# Designing a minibinder against a Thermomonas GIY-YIG nuclease

The target is a GIY-YIG nuclease family protein from Thermomonas.

Target sequence: MTDGWHLYLLRCRDGSLYAGIATDVERRFRQHAAGTGAKYTRSHPPECVLGSRAYPDRGSALRAECALKRQPKARKLGWLLDGADAAQAGASQPS

Starting binder sequence: QIIDIFVKIMLEMLRKNGTDVDAERVRNFLKAYMAGLTKDDLKMISLDTLIDLVEDFKDENGLPAAEAYSDEELEKLDKELKKALAAQ

A model of the two together, with the target as the first chain:
């Protein structure tokens, strides 16, 4: 059971990225893949879910989506995976 | 106000699903989610995010899940949203 909201990031076939929020990322992805989920993904068919992150409530997920959309494309996935915990993980990138 | 734009778009989506809901009910729902957002944040909210919020609104109010929107309906709503936000 997937209570709560997730911010997720898709890679589309044309190389673009799509960000969204959902309570069930897998169901939402299937909707996007079937062409029934979003305006953007109807024109830009999705390939896969690159990642997701859970938030405690809808407002938190919405605020995070806004912040993710402000990130440059190259940084979106890293921000998503490290966003809430970024202070430590981002500093240790290089091995 | 930007929130009034979102209320209008959400009501249009709810009516397409056969749901007749008072605008103030939708407005109060949105206020709870947008309280911490700046005006710039609000301008970045997409139609796809509003669709997600409509589904959440329905769950909280015991309303049936949305049917898929046609491409024409989505394009009309998206154009309306973007035009209204640009006027802010």
């Amino acid at each position: 059971m997937t209570d709560g909201w997730h911010l997720y990031l898709l890679r589309c076939r044309d190389g673009s990225l799509y960000a969204g929020i959902a309570t069930d990322v897998e169901r939402r992805f299937r909707q996007h893949a079937a062409g029934t989920g979003a305006k953007y993904t109807r024109s830009h068919p999705p390939e896969c879910v690159l990642g997701s992150r859970a938030y405690p409530d809808r407002g938190s997920a919405l605020r995070a989506e806004c912040a993710l959309k402000r990130q440059p494309k190259a940084r979106k996935l890293g921000w998503l995976l490290d966003g809430a915990d970024a202070a430590q993980a981002g500093a240790s990138q290089p091995s | 106000q930007i929130i009034d734009i979102f209320v209008k778009i959400m009501l249009e989506m709810l009516r397409k699903n056969g749901t007749d809901v008072d605008a103030e009910r939708v407005r109060n729902f949105l206020k709870a989610y947008m309280a911490g957002l700046t005006k710039d944040d609000l301008k970045m909210i997409s139609l796809d995010t509003l669709i997600d919020l409509v589904e959440d609104f329905k769950d909280e109010n015991g309303l049936p899940a949305a049917e898929a929107y046609s491409d024409e309906e989505l394009e009309k709503l998206d154009k309306e949203l973007k035009k209204a936000l640009a006027a802010q």

Every structure and every change in binding described here is a computed prediction, not a measurement.

## D41Y

Taken on its own, D41Y appears to disfavor predicted binding. It trades a small acid in the binder's third helix for a bulky aromatic ring. Neither version settles into a reliable position on the target, so contacts cannot explain the drop. The starting design remains the parent sequence.

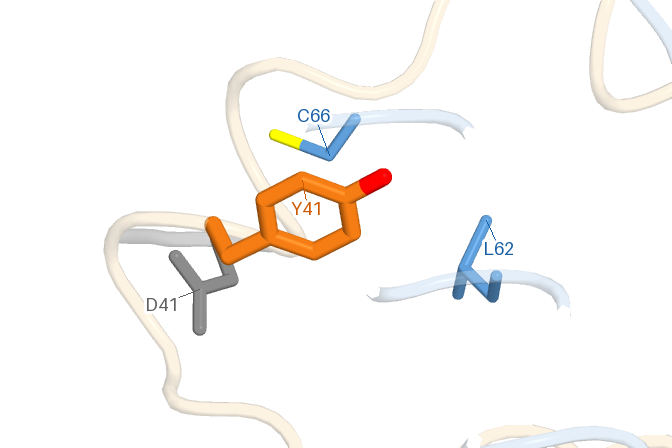
D41Y near target L62 and C66, with the old binder laid onto the new pose, the old side chain in gray, the new one in orange and target residues in blue. Each close-up shows one of several predicted models, with close polar atoms joined by dashes; some don't hold up in repeat predictions, and the text doesn't count them.

## D40E/D48E

Put simply, D40E/D48E is predicted to make this binder stick less tightly. The substitutions, in helices 3 and 4, each keep a negative charge but extend it by one methylene group. The docking stays uncertain, neither change can be singled out, and both are dropped.

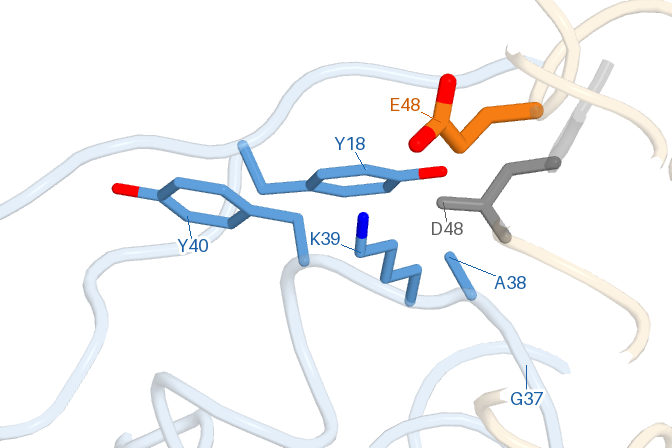
D48E with target Y18, A38, K39 and Y40.

## T49N

With T49N, the binder is expected to bind about as tightly as before. This helix 4 position goes from a hydroxyl to an amide, both able to form hydrogen bonds. There is still no dependable pose in which to compare them, and threonine stays.

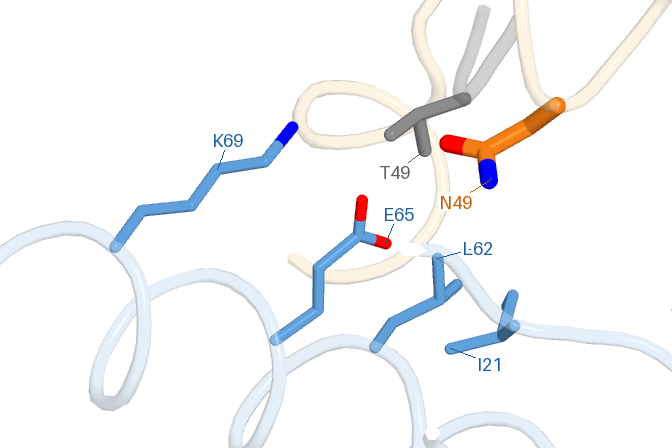
T49N with target I21, L62, E65 and K69.

## D41E/D48N

This design carries D41E/D48N and underperforms the parent sequence in predicted binding. One substitution lengthens an acid in helix 3, while the other neutralizes an acid in helix 4 with little change in shape. The binder's placement is too uncertain to show which matters, and neither is kept.

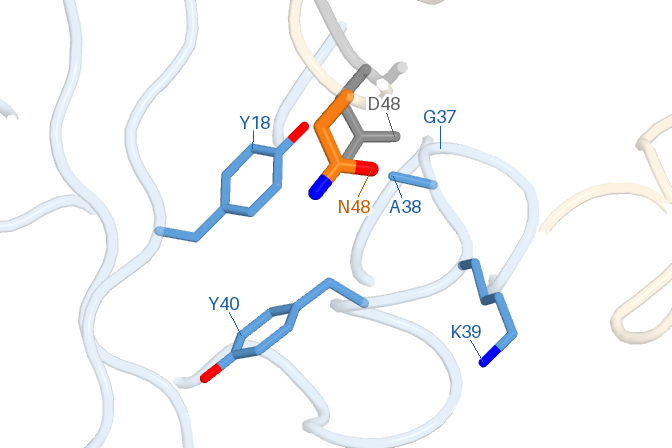
D48N with target Y18, A38, K39 and Y40.

## T38I

The T38I variant, set against the parent sequence, is a weaker binder in the prediction. Isoleucine puts hydrocarbon in place of a hydroxyl in the loop before helix 3. No trustworthy contacts account for the loss, and the substitution is set aside.

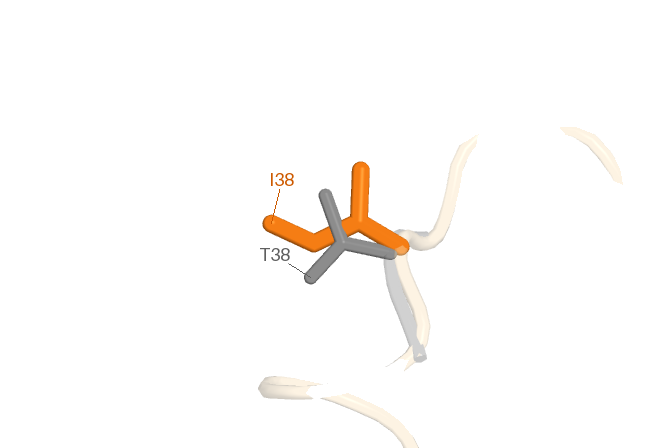
T38I, with the old binder laid onto the new pose and no target residue close enough to draw.

## T49N/D52G

Taken together, T49N/D52G appears roughly neutral for predicted binding. Glycine strips a charged side chain from helix 4 and tends to loosen helices, yet the outcome resembles T49N alone. Since the binder has no settled pose either way, this says little about what its D52 could do in a defined interface. The parent sequence is unchanged.

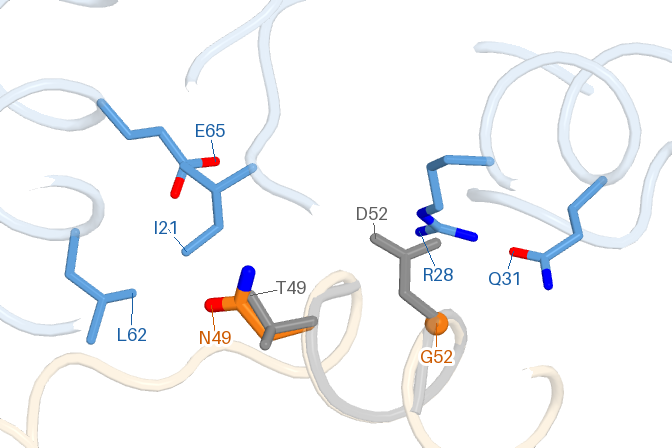
T49N/D52G near target I21, R28, L62 and E65, with the old binder laid onto the new pose.

## L37H

L37H is predicted to make the binder hold the target less tightly. A hydrophobic side chain in the loop after helix 2 becomes a polar ring. The models offer no firm contacts to explain the result, and leucine is retained.

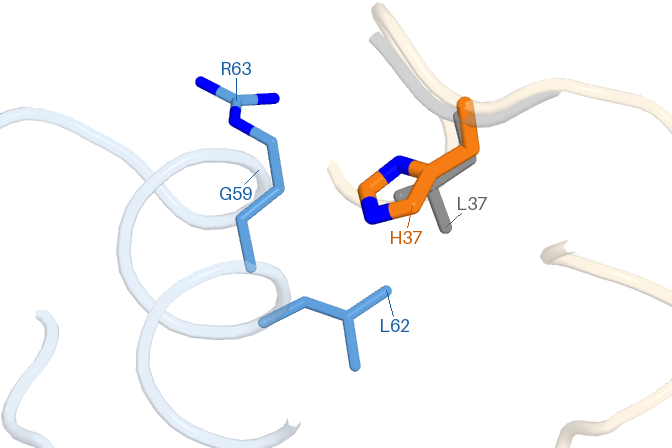
L37H near target G59, L62 and R63, with the old binder laid onto the new pose.

## D40S/D48I

With D40S/D48I, the binder is expected to bind less tightly. Two negative charges disappear, replaced by a small hydroxyl in helix 3 and a branched hydrocarbon in helix 4. The pose remains unresolved, and the pair is discarded.

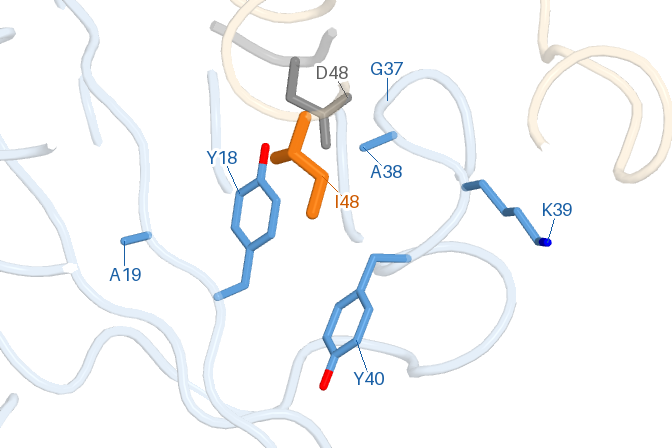
D48I with target Y18, A38, K39 and Y40.

## D48W

Carrying D48W, the binder falls behind the parent sequence in modelled binding. This design isolates binder position 48, swapping a short acid for the largest aromatic side chain. It again lacks a reliable pose, though four unfavorable designs that alter this residue suggest the aspartate is useful. D48 stays.

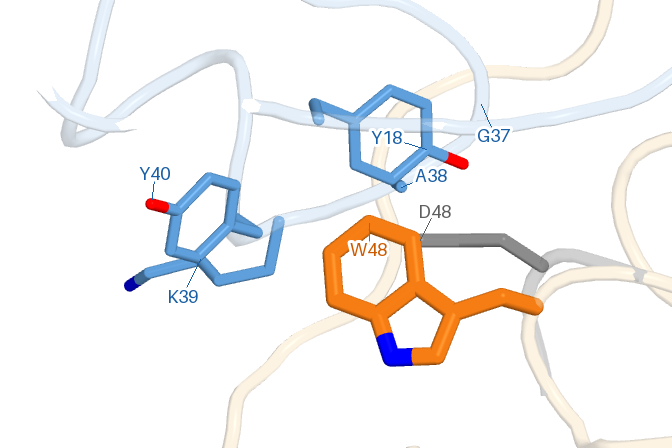
D48W with target Y18, A38, K39 and Y40.

## A68M

The A68M variant is a stronger predicted binder than the parent sequence. The alanine version has no settled placement, but with methionine in this loop before helix 5, a pose emerges in which M68 grazes target T36 and R42.

A long, flexible, nonpolar side chain can reach surfaces that alanine cannot, which may help position the loop. Such light contact hardly explains the whole gain, however. A68M becomes part of the parent sequence.

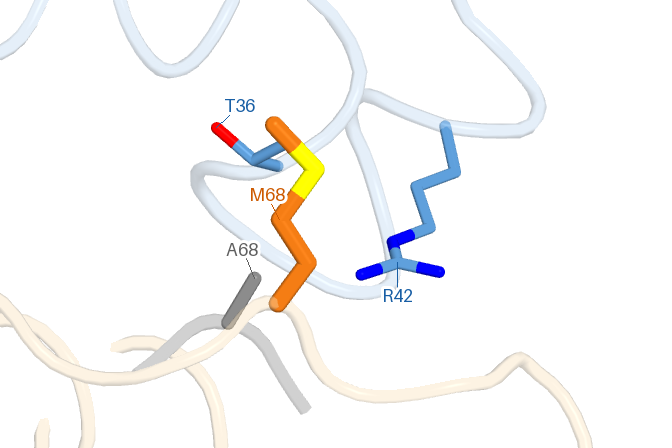
A68M with target T36 and R42.

## A32Y

On its own, A32Y appears to weaken predicted binding. In the parent sequence, A32 in binder helix 2 just brushes target R58 and G59. With tyrosine, the pose becomes uncertain again. A plausible reading is that the two chains approach too closely here to fit a ring, and alanine is kept.

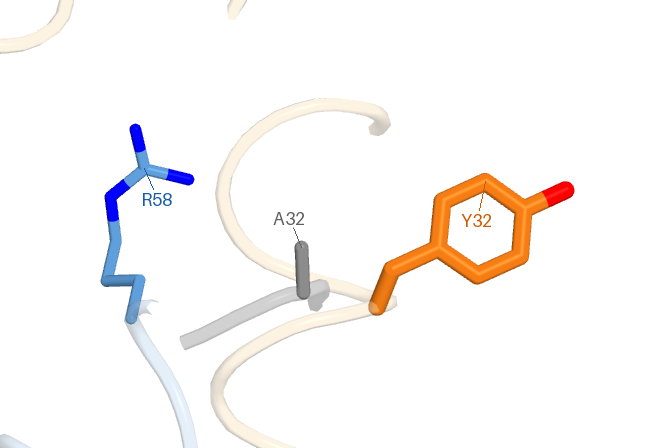
A32Y with target R58.

## Y33W/D48Y

Put simply, Y33W/D48Y is predicted to make the binder stick far less tightly. Before the change, Y33 in helix 2 rests against target R58. Binder D48 nestles against target Y18, A38 and K39 and hydrogen-bonds to the backbone of target K39 and Y40. Afterward, no reliable pose remains.

A short carboxylate is well suited to accepting hydrogen bonds from backbone NH groups. Needing both that reach and that charge would fit all the replacements tried at position 48, although the larger ring at 33 may share the blame here. Neither substitution is kept.

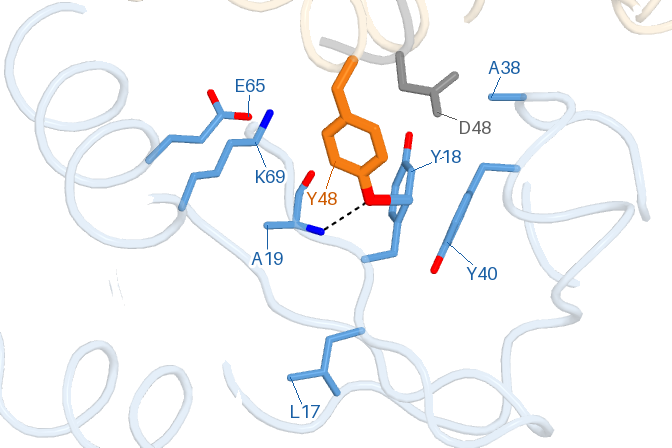
D48Y with target Y18, A38, Y40, E65 and K69.

## M44L/I51V

With M44L/I51V, weaker binding is expected. Binder M44 in helix 3 lies against target R70, while I51 in helix 4 lightly touches target R28, G37, A38 and K39. Both replacements stay hydrophobic but have less reach, and the pose loses its definition. Poorer packing at either site could be responsible, so both original residues remain.

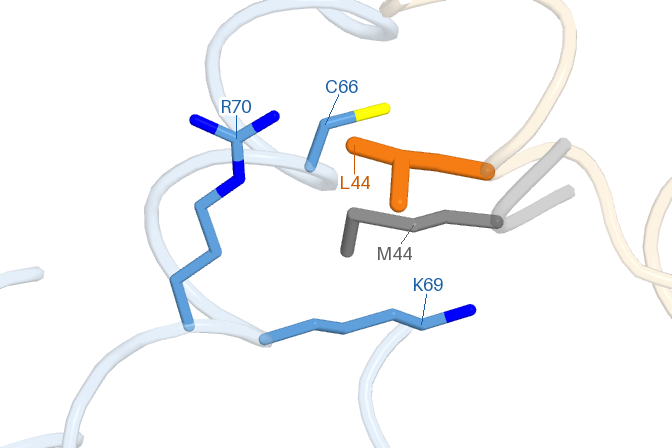
M44L with target C66, K69 and R70.

## L37K/I45L

The design with L37K/I45L falls far short of the parent sequence in predicted binding. Of these two binder loop residues, L37 sits against target L62 and R63, and I45 only skims target L62. The variant has no dependable pose.

Lysine would bring positive charge to a spot beside a leucine and an arginine. Along with L37H, this suggests position 37 prefers a nonpolar side chain, though the effect of I45L cannot be separated out. Both are dropped.

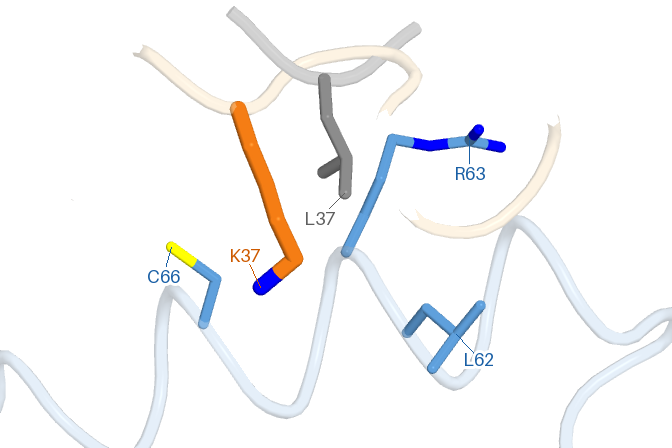
L37K with target L62, R63 and C66.

## D71M/E75D

The D71M/E75D variant, set against the parent sequence, is predicted to be a much stronger binder. Both positions lie in helix 5. Binder D71 forms a salt bridge with target R42, whereas M71 packs against target K39 and R42. At position 75, the shorter aspartate preserves the glutamate's salt bridge to target K39.

Elsewhere, binder A32 gains a backbone-to-backbone hydrogen bond with target G59, and binder D56 gains a hydrogen bond to target W5. Binder L74 loses its packing against target R42.

Lysine and arginine have long hydrocarbon stems beneath their charges, so a methionine along the stems and an acid at the tip may suit this patch. Neither substitution is tested alone, so the credit belongs to the pair. Both join A68M in the parent sequence.

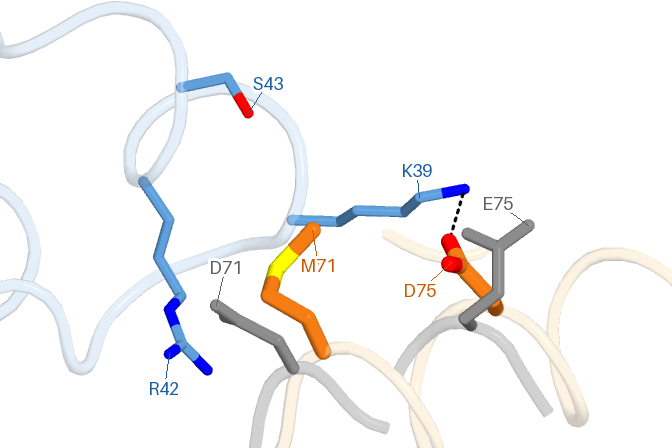
D71M/E75D with target K39, R42 and S43.

## D52G/Y69V

Together, D52G/Y69V appears to strongly disfavor predicted binding. Binder D52 packs against target I21, hydrogen-bonds to its backbone and forms a salt bridge with target R28, despite sitting near the like charge of target E65. Glycine keeps only glancing contact with target R28 and G37. In the binder's loop, V69 preserves the backbone hydrogen bond that Y69 makes to target R42.

The pose also shifts. Binder F29 loses target R58, A32 loses its bond to target G59, and Y33 trades target L62 for W5. New contacts from binder D41 to target R63 and from binder I45 to target L62 do not appear to compensate.

Losing D52's interactions is a likely contributor, though Y69V may matter too. The earlier tolerance of D52G came in a binder with no defined interface to lose. This pair is not kept.

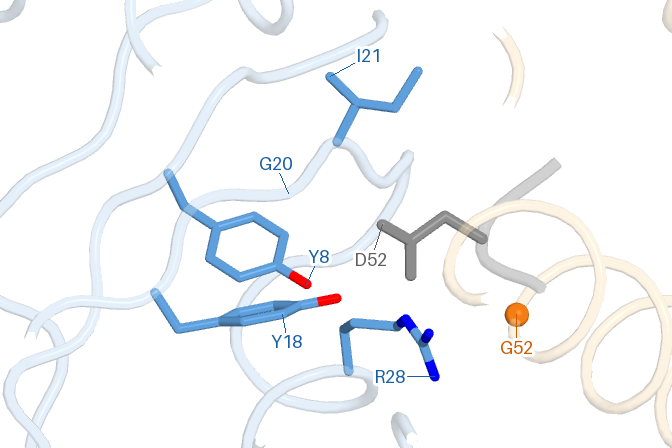
D52G with target Y8, Y18, I21 and R28.

## Y33F

Y33F is predicted to make the binder stick much less tightly. Only a hydroxyl is removed, and the ring still lies against target R58 and L62, now also touching G59. Binder D56 gains packing against target W5, but the backbone hydrogen bond between binder A32 and target G59 disappears.

The tyrosine may help seat helix 2 so that this bond can form. Its hydroxyl has no identified partner, so the contacts only partly explain the size of the loss. Y33 stays.

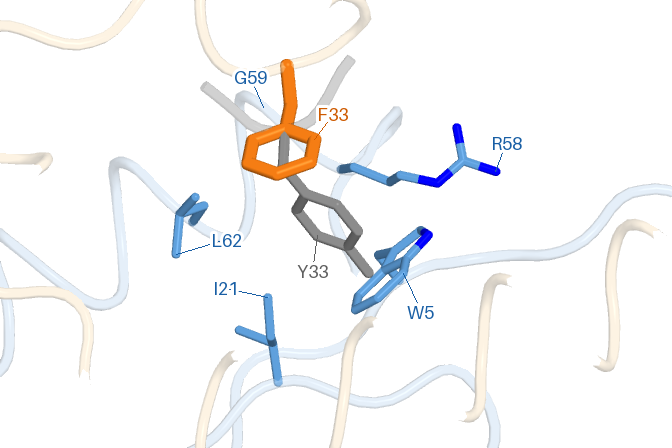
Y33F with target W5, R58, G59 and L62.

## D41E

With D41E, the binder is expected to bind about as tightly as the parent sequence. Binder D41 packs against target C66 and forms a salt bridge with target R70, while the longer glutamate only brushes R70. This particular salt bridge therefore seems dispensable, at least while an acid remains nearby. With nothing gained, aspartate is retained.

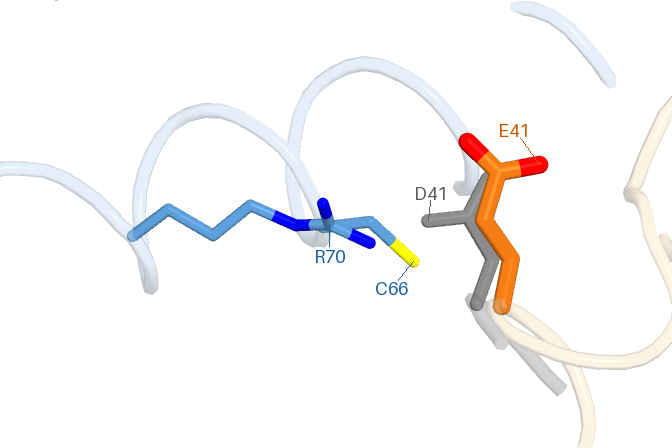
D41E with target C66 and R70.

## Y33F/D52G

This design combines Y33F/D52G and trails the parent sequence by a wide margin in predicted binding. Binder F33 keeps target R58 but loses L62. Binder G52 barely reaches target R28, giving up the salt bridge and the interactions with target I21.

Binder F29 again loses target R58, and A32 its bond to target G59. Binder D41 switches its salt bridge from target R70 to R63, while binder I45 and E55 pick up packing with target L62 and Q31, respectively. Y33F alone already causes a large predicted loss, so the share due to D52G is unclear. Neither is carried forward.

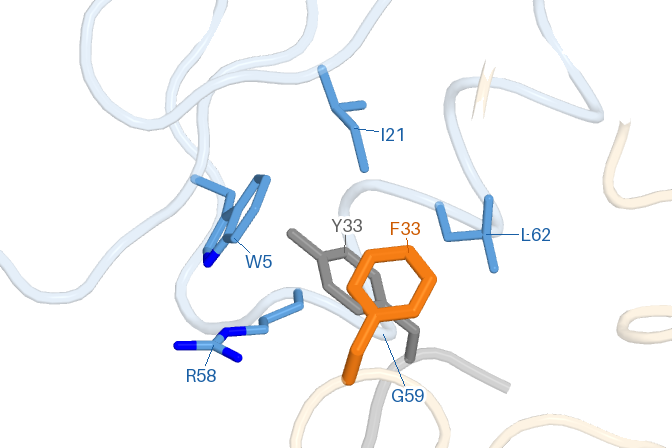
Y33F with target W5, R58, G59 and L62.

## A68M/D71M/E75D

The best design overall carries A68M/D71M/E75D. It is predicted to bind far better than the starting design, with a confidently modelled interface.

Its sequence is: QIIDIFVKIMLEMLRKNGTDVDAERVRNFLKAYMAGLTKDDLKMISLDTLIDLVEDFKDENGLPAAEMYSMEELDKLDKELKKALAAQ

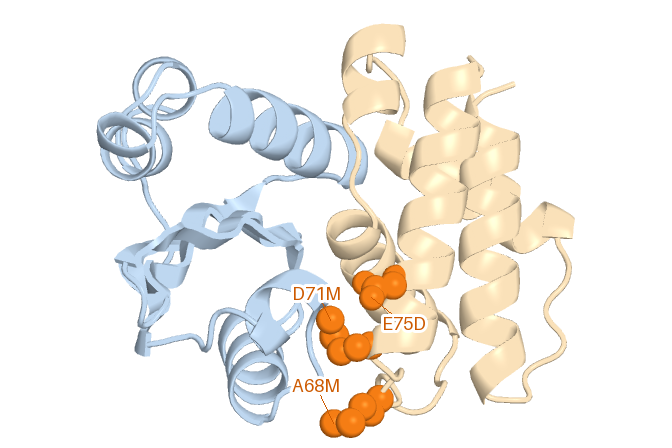
The whole final complex, with the target in pale blue, the binder in pale orange and the side chains that differ from the start as orange spheres.

## What this target wants from a binder

The predictions favor an acidic helix 4. Short aspartates at binder positions 48 and 52 bond to the target backbone at K39/Y40 and I21, with D52 also pairing with target R28. Binder T49 hydrogen-bonds to target E65 and K69. In contacts untested by substitution, binder D56 and E60 pair with target R58, and binder D59 with target R27.

Around target R58, G59, L62 and R63, the models favor close packing: a small residue at binder position 32, tyrosine at 33 and a nonpolar leucine at 37, supported by binder F29. Position 41 accepts either acid.

Around target K39 and R42, they favor nonpolar packing combined with charge pairing. Binder M68 lies against target G35 and T36, and binder M71 against target K39 and R42. Binder L74 also packs against that lysine, while binder D75 and D78 meet its charge.

The predictions argue against replacing binder D48, adding bulk at 32, putting polar or positive groups at 37, or removing Y33's hydroxyl. They also disfavor glycine at 52 once the interface is established, although that evidence comes only from paired substitutions.